Interviewer: The target is a TlpA family protein disulfide reductase from a Gammaproteobacteria bacterium.

Target sequence: MNSIRHMTTMVTLLAALLGATPLFANDAAISWNLQTAAGDTISFPDQRDGPAILFFWASWCPYCKMLMPELQTIADEHPGGLTIYAINFRDDGDPAAYLRENGYTFTLLVKGGAVAEEYGIYGTPGLLIFNADNEQVFNLYDTIDQFETEVGTPEGLSHSEKAARKAPWWAEQIRAELEQLQPAE

Starting minibinder: MTKEEEFKKIVSKYPKITIEDAKEIAKELKEKLGSTELLLYDFDFNPVFDKDGNDVTEEELKELIKEVE

Modelled complex:
Amino acid sequence: MNSIRHMTTMVTLLAALLGATPLFANDAAISWNLQTAAGDTISFPDQRDGPAILFFWASWCPYCKMLMPELQTIADEHPGGLTIYAINFRDDGDPAAYLRENGYTFTLLVKGGAVAEEYGIYGTPGLLIFNADNEQVFNLYDTIDQFETEVGTPEGLSHSEKAARKAPWWAEQIRAELEQLQPAE
Amino acid sequence: MTKEEEFKKIVSKYPKITIEDAKEIAKELKEKLGSTELLLYDFDFNPVFDKDGNDVTEEELKELIKEVE
Repeated sequence: MNSIRHMTTMVTLLAALLGATPLFANDAAISWNLQTAAGDTISFPDQRDGPAILFFWASWCPYCKMLMPELQTIADEHPGGLTIYAINFRDDGDPAAYLRENGYTFTLLVKGGAVAEEYGIYGTPGLLIFNADNEQVFNLYDTIDQFETEVGTPEGLSHSEKAARKAPWWAEQIRAELEQLQPAE
Repeated sequence: MTKEEEFKKIVSKYPKITIEDAKEIAKELKEKLGSTELLLYDFDFNPVFDKDGNDVTEEELKELIKEVE
């Protein structure tokens, strides 16, 4: 990414005429509409006071199951300042029941397969963090090599055992990213 | 289309990957990409389940893939 696309505003043409550098339209240029379980439409990019996590999950997913309580703890650490969109895809179960039964406060969005595909997410979990300006600043898939270097994975573990090892480490990476996004006063 | 893009397209056909699905995925990967390697590398994010709903171990998946190769 060696070029920055022009910042898009109501006066973008004027800024371009004044020689403004291009602002790169990153993957935040991907837009979507998804439904909650109740049928309400959520649009993205959206207007928020803080960051958003796009969490791509299925109710059968061992890593999702271990990561979700960590995400709930992180949400509790950021009251009113973090949005978690739990985008369900590839699921043969009942994601709304799963969230309710476990007390998770994420915003459930259903039928997220096409959205996951647009972001290049085909496995579970997928997790992206967007800052308040809807710029993507974190992708969980980018942490795979770092985990193996810092922690490593013993041979012969089940998915649940691997998930129990990874989830707290992933939570620390997510916390570190969110801390970097704290606004300056 | 990159190898990763082709893999993602193949996997997206399956909401929950069964053992039979994993064999079909492996066949398609071998045919289209010449290797089943991506199924093993992406195993953590695309678990395989047996008929009882238990997740298959990495070693079991390696044995299943040998039959396709």

All structures and binding outcomes here are computational predictions, and none has been measured. What does V11M do in the binder's first helix?

Designer: Predicted affinity is lower. Valine only grazes the target's R90 and Y122, and with methionine no reliable binding pose emerges. The longer side chain may fit poorly here.

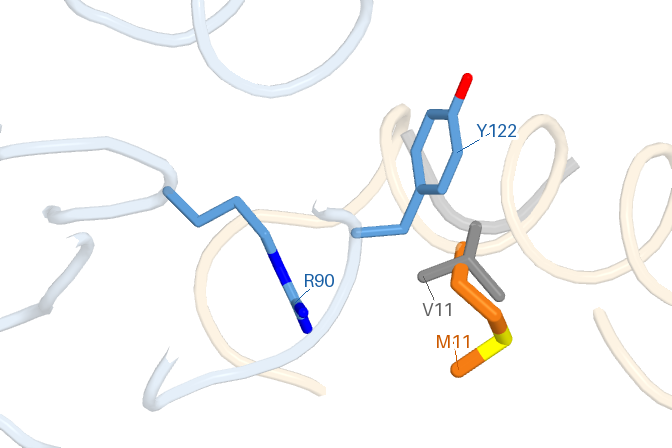
V11M beside the target's R90 and Y122, with the old side chain gray, the new one orange and target residues blue. Dashes in these pictures mark polar contacts in a single prediction; a bond that most other predictions lack is treated as absent in the text.

Interviewer: And F45V, in the third helix?

Designer: The predicted effect is negative. Phenylalanine nestles among the target's G123, T124, P125, Y141, I144 and W170, forming a backbone hydrogen bond with T124. The mutant has no dependable pose, probably because valine is too small to fill this largely hydrophobic pocket.

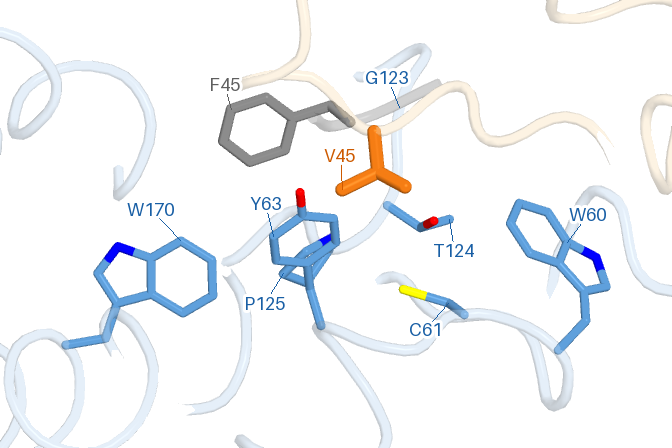
F45V with target residues including G123, T124, P125 and W170.

Interviewer: What about D55Y, in a loop?

Designer: It comes out behind in the prediction. Aspartate lies against the target's H159, hydrogen-bonding to its side chain and backbone. Tyrosine leaves the pose uncertain, suggesting that a bulky ring cannot replace that compact acidic group.

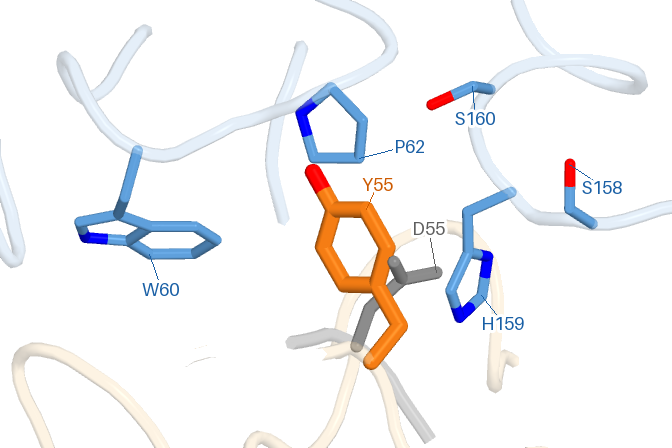
D55Y with the target's P62, S158, H159 and S160.

Interviewer: How does V11I fare?

Designer: Predicted affinity is about the same, so the starting design remains the current lead. Like valine, isoleucine just brushes the target's R90 and Y122. The binder's F7 gains contact with Y122, to no clear benefit.

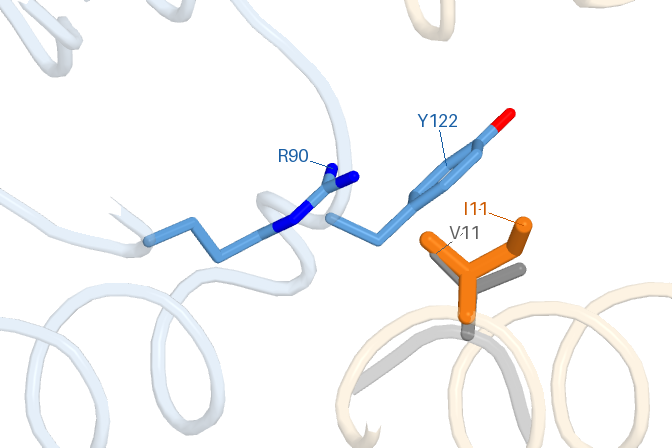
V11I near the target's R90 and Y122.

Interviewer: What happens with L39Q, in the third helix?

Designer: The predicted effect is positive, and this mutant becomes the current lead. Neither side chain consistently touches the target, so the effect seems indirect. The binder's D44 now rests against the target's K166, and its P47 against Y63, while its F43 loses a backbone hydrogen bond to H159.

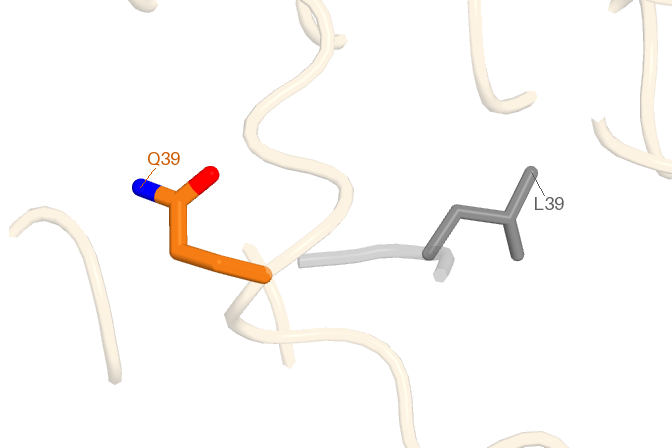
L39Q, with the old binder overlaid on the new pose and no target residue close enough to draw.

Interviewer: And D42H, in that same helix?

Designer: It comes out level in the prediction and is not kept. Aspartate has no steady partner, whereas histidine packs against and hydrogen-bonds to the target's Y122. The binder's Y41 also gains a hydrogen bond to the target's D145. However, binder residues Y14 and N46 lose theirs to R90, and P15 loses one to W60, so gains and losses may cancel.

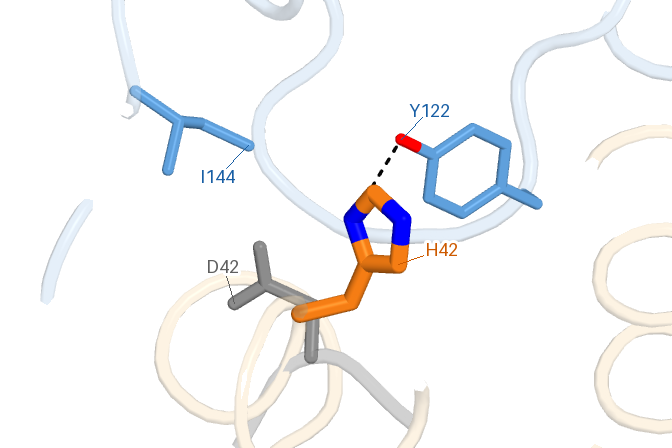
D42H with the target's Y122 and I144.

Interviewer: What does V11A do?

Designer: Predicted affinity is essentially unchanged, and the current lead stays. Alanine skims the target's R90 just as valine does, so valine's extra bulk apparently contributes little.

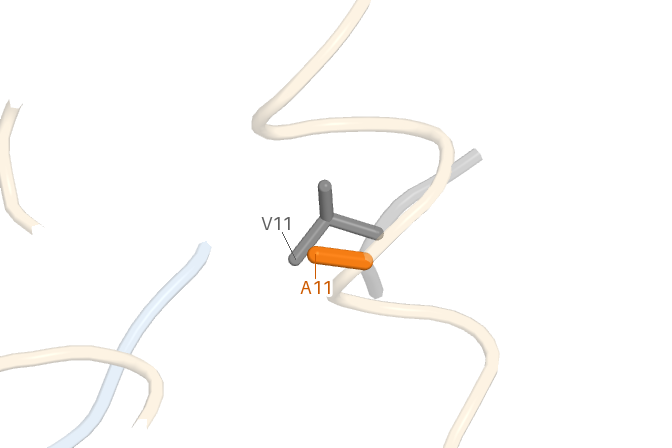
V11A, with no target residue close enough to draw.

Interviewer: How about D55L?

Designer: Predicted affinity drops. Leucine touches the target's P62 and H159, but aspartate's hydrogen bond to the H159 backbone is gone, as are the D44 and P47 contacts gained with L39Q. Together with tyrosine, this suggests the site prefers an acidic hydrogen-bond acceptor to hydrophobic bulk.

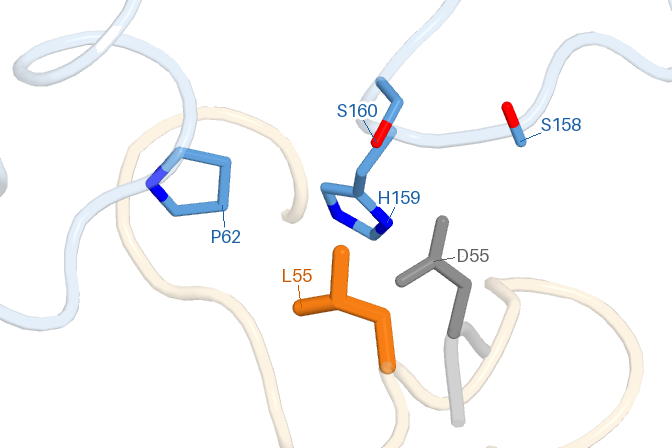
D55L with the target's P62, S158, H159 and S160.

Interviewer: What about V48Q, in the loop after the third helix?

Designer: The predicted effect is strongly negative, with no trustworthy pose. The binder's V48 hydrogen-bonds to the target's H159 through its backbone. Glutamine has the same backbone atoms, so I infer that valine's branched, nonpolar side chain helps hold the loop in position.

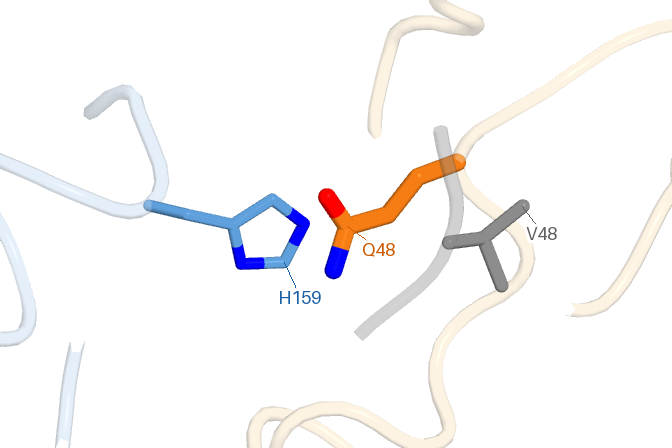
V48Q beside the target's H159.

Interviewer: And P15I, in the loop after the first helix?

Designer: It comes out far ahead in the prediction and becomes the current lead. Proline touches the target's R90 and makes a backbone hydrogen bond to W60. Isoleucine bonds through its backbone to R90 instead, and lies along R90, D91 and D92. Replacing proline frees a backbone NH and relaxes a constraint, which may let the loop settle more closely. Elsewhere, the binder's D55 gains a hydrogen bond to the target's S158.

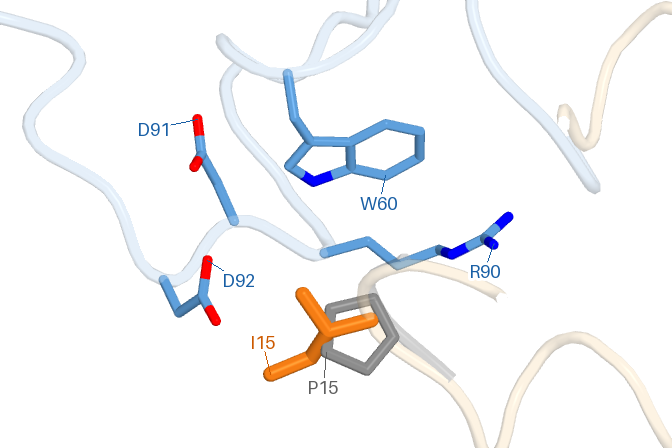
P15I with the target's W60, R90, D91 and D92.

Interviewer: How does V48N do?

Designer: Predicted affinity is much lower. In place of valine's backbone bond to the target's H159, there is again no reliable pose. Both polar amides fare badly, which supports a shaping role for valine.

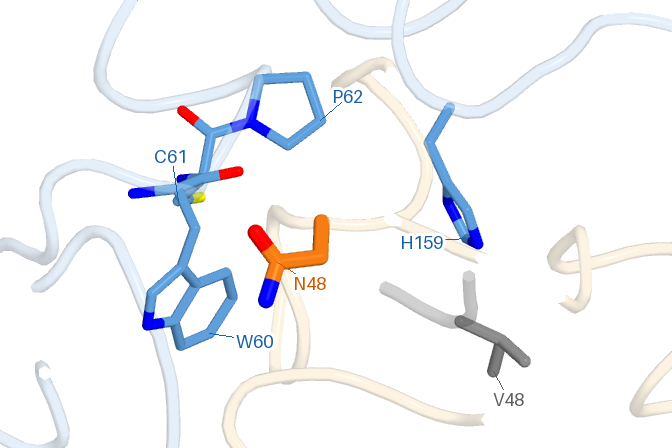
V48N overlaid on the earlier design's pose, with the target's W60, C61, P62 and H159.

Interviewer: What about the loop substitution Y14W?

Designer: The mutant falls behind in the prediction. Tryptophan retains tyrosine's backbone hydrogen bond to the target's R90, and its larger ring adds no contact. The binder's D55 stops touching the target's S160, but the contacts offer no clear explanation.

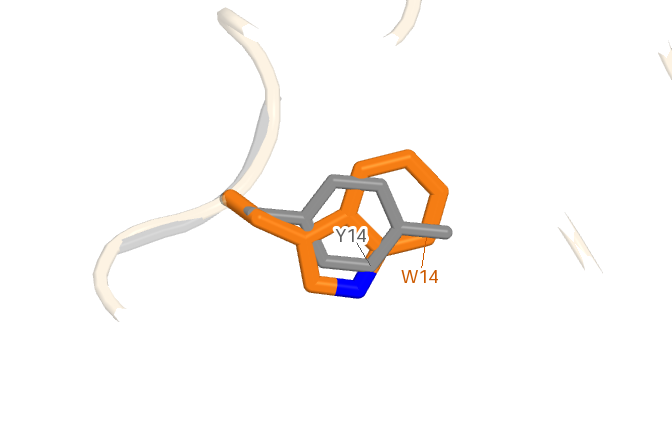
Y14W, with no target residue close enough to draw.

Interviewer: And I17M, in the same loop?

Designer: The predicted effect is negative. Both side chains only graze the target's R90, so the cause may be a shifted pose. The binder's D44 and D55 lose hydrogen bonds to the target's Y63 and S158, respectively, and its E59 approaches the target's E155, where like charges could repel.

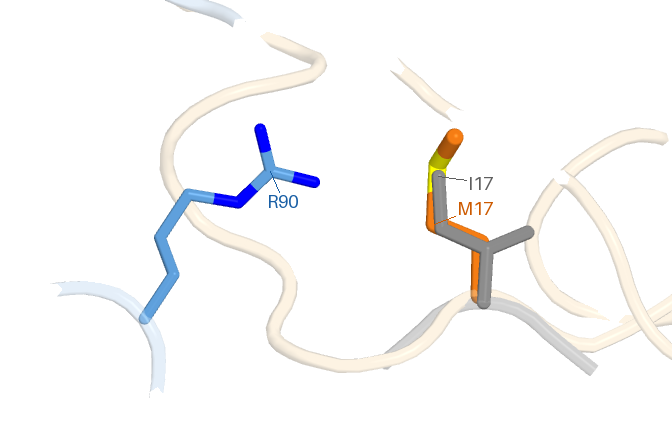
I17M near the target's R90.

Interviewer: What does N46V do, just after the third helix?

Designer: Predicted affinity falls sharply, and the pose becomes uncertain. The binder's asparagine hydrogen-bonds to the target's R90. Valine's side chain cannot do so, which plausibly accounts for the loss.

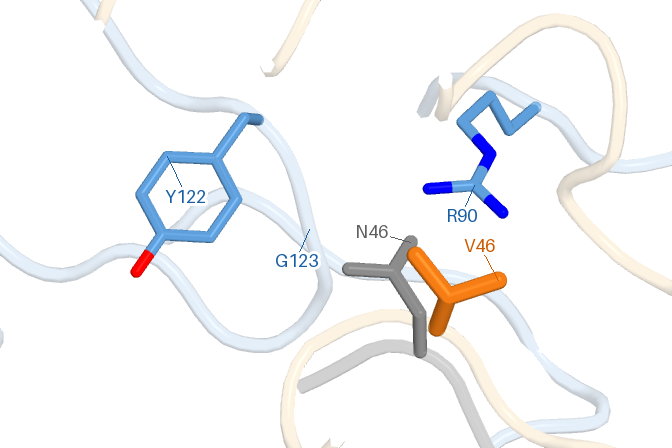
N46V overlaid on the earlier design's pose, with the target's R90, Y122 and G123.

Interviewer: What about S12G, I15G and E24K together?

Designer: That mutant comes out behind in the prediction. G15 keeps the backbone bond to the target's R90 but gives up isoleucine's packing along R90, D91 and D92. G12 skims R90, where serine has no steady contact, and position 24 in the second helix has none either way. Lost packing or added flexibility could be responsible, but the substitutions cannot be judged separately.

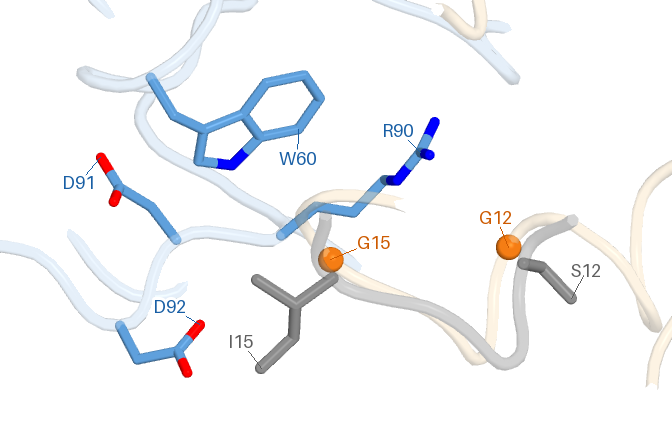
I15G and S12G with the target's W60, R90, D91 and D92.

Interviewer: And V11I, D42Y and D55E together?

Designer: Predicted affinity is higher, making this the current lead. I11 now rests firmly on the target's Y122, and Y42 reaches I144, where aspartate has no steady contact. E55 keeps aspartate's charge and its hydrogen bonds to H159 and S160, while packing against S158 instead of bonding to it. The binder's Y41 also engages the target's I144 and D145. V11I alone is neutral in an earlier background, and no single substitution can be credited.

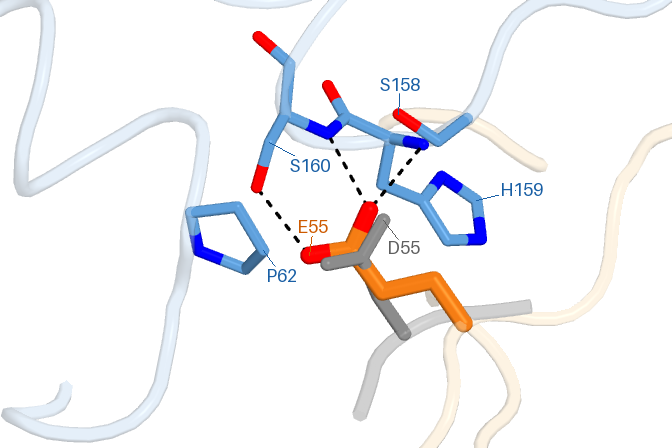
D55E with the target's P62, S158, H159 and S160.

Interviewer: How do Y14F, K16F and E55Y fare in combination?

Designer: The predicted effect is strongly negative. F14 retains the backbone bond to the target's R90, and F16 adds D92 to lysine's contact with W60. Y55 touches P62 and H159 and bonds to the W60 backbone, but loses glutamate's hydrogen bonds to H159 and S160. The binder's V48 also loses its bond to H159. The earlier D55Y result makes tyrosine a suspect, though this mutant does not isolate it.

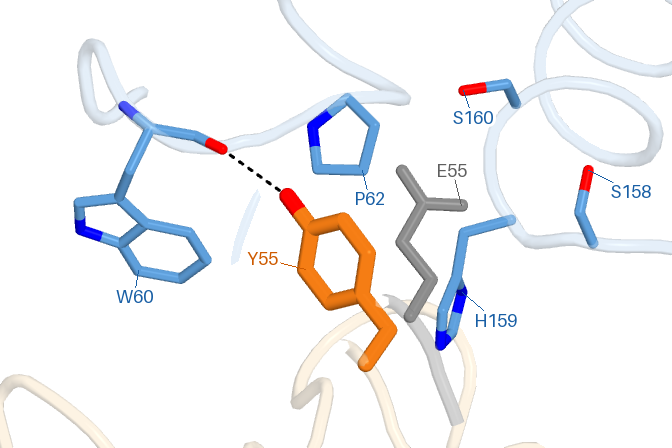
E55Y with the target's W60, P62, S158, H159 and S160.

Interviewer: Which design is best overall?

Designer: The one carrying V11I, P15I, L39Q, D42Y and D55E. It comes out far ahead of the start in the prediction, with a confidently modelled interface.

Its sequence: MTKEEEFKKIISKYIKITIEDAKEIAKELKEKLGSTELQLYYFDFNPVFDKDGNEVTEEELKELIKEVE

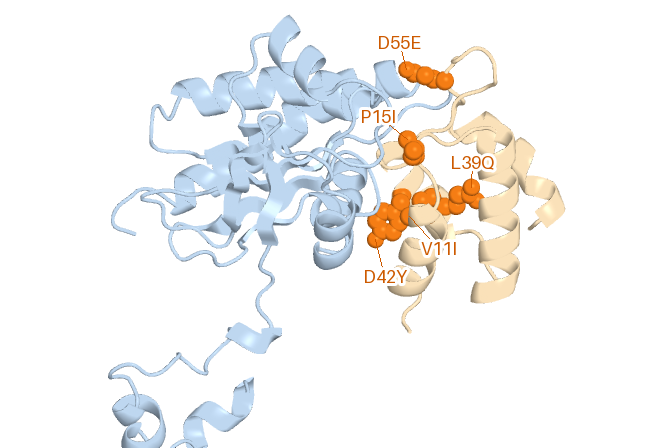
The final complex, with the target pale blue, the binder pale orange and side chains that differ from the start as orange spheres.

Interviewer: What does this target want from a binder?

Designer: The predictions favor a large aromatic side chain at binder position 45, in the pocket around the target's P125 and W170. They favor asparagine at 46 to bond with R90, valine at 48, and an acidic residue at 55 facing H159 and S160. Isoleucine suits 15, along R90 and D91, and glutamine at 39 seems to help indirectly.

Though never varied, the binder's D44 forms salt bridges with the target's K162 and K166, and its P47 and F49 cover W60. Position 11 tolerates alanine, valine or isoleucine, while 42 accepts histidine or, in combination, tyrosine.

The predictions argue against valine at 45 or 46, polar amides at 48, leucine or tyrosine at 55, methionine at 11 or 17, and tryptophan at 14.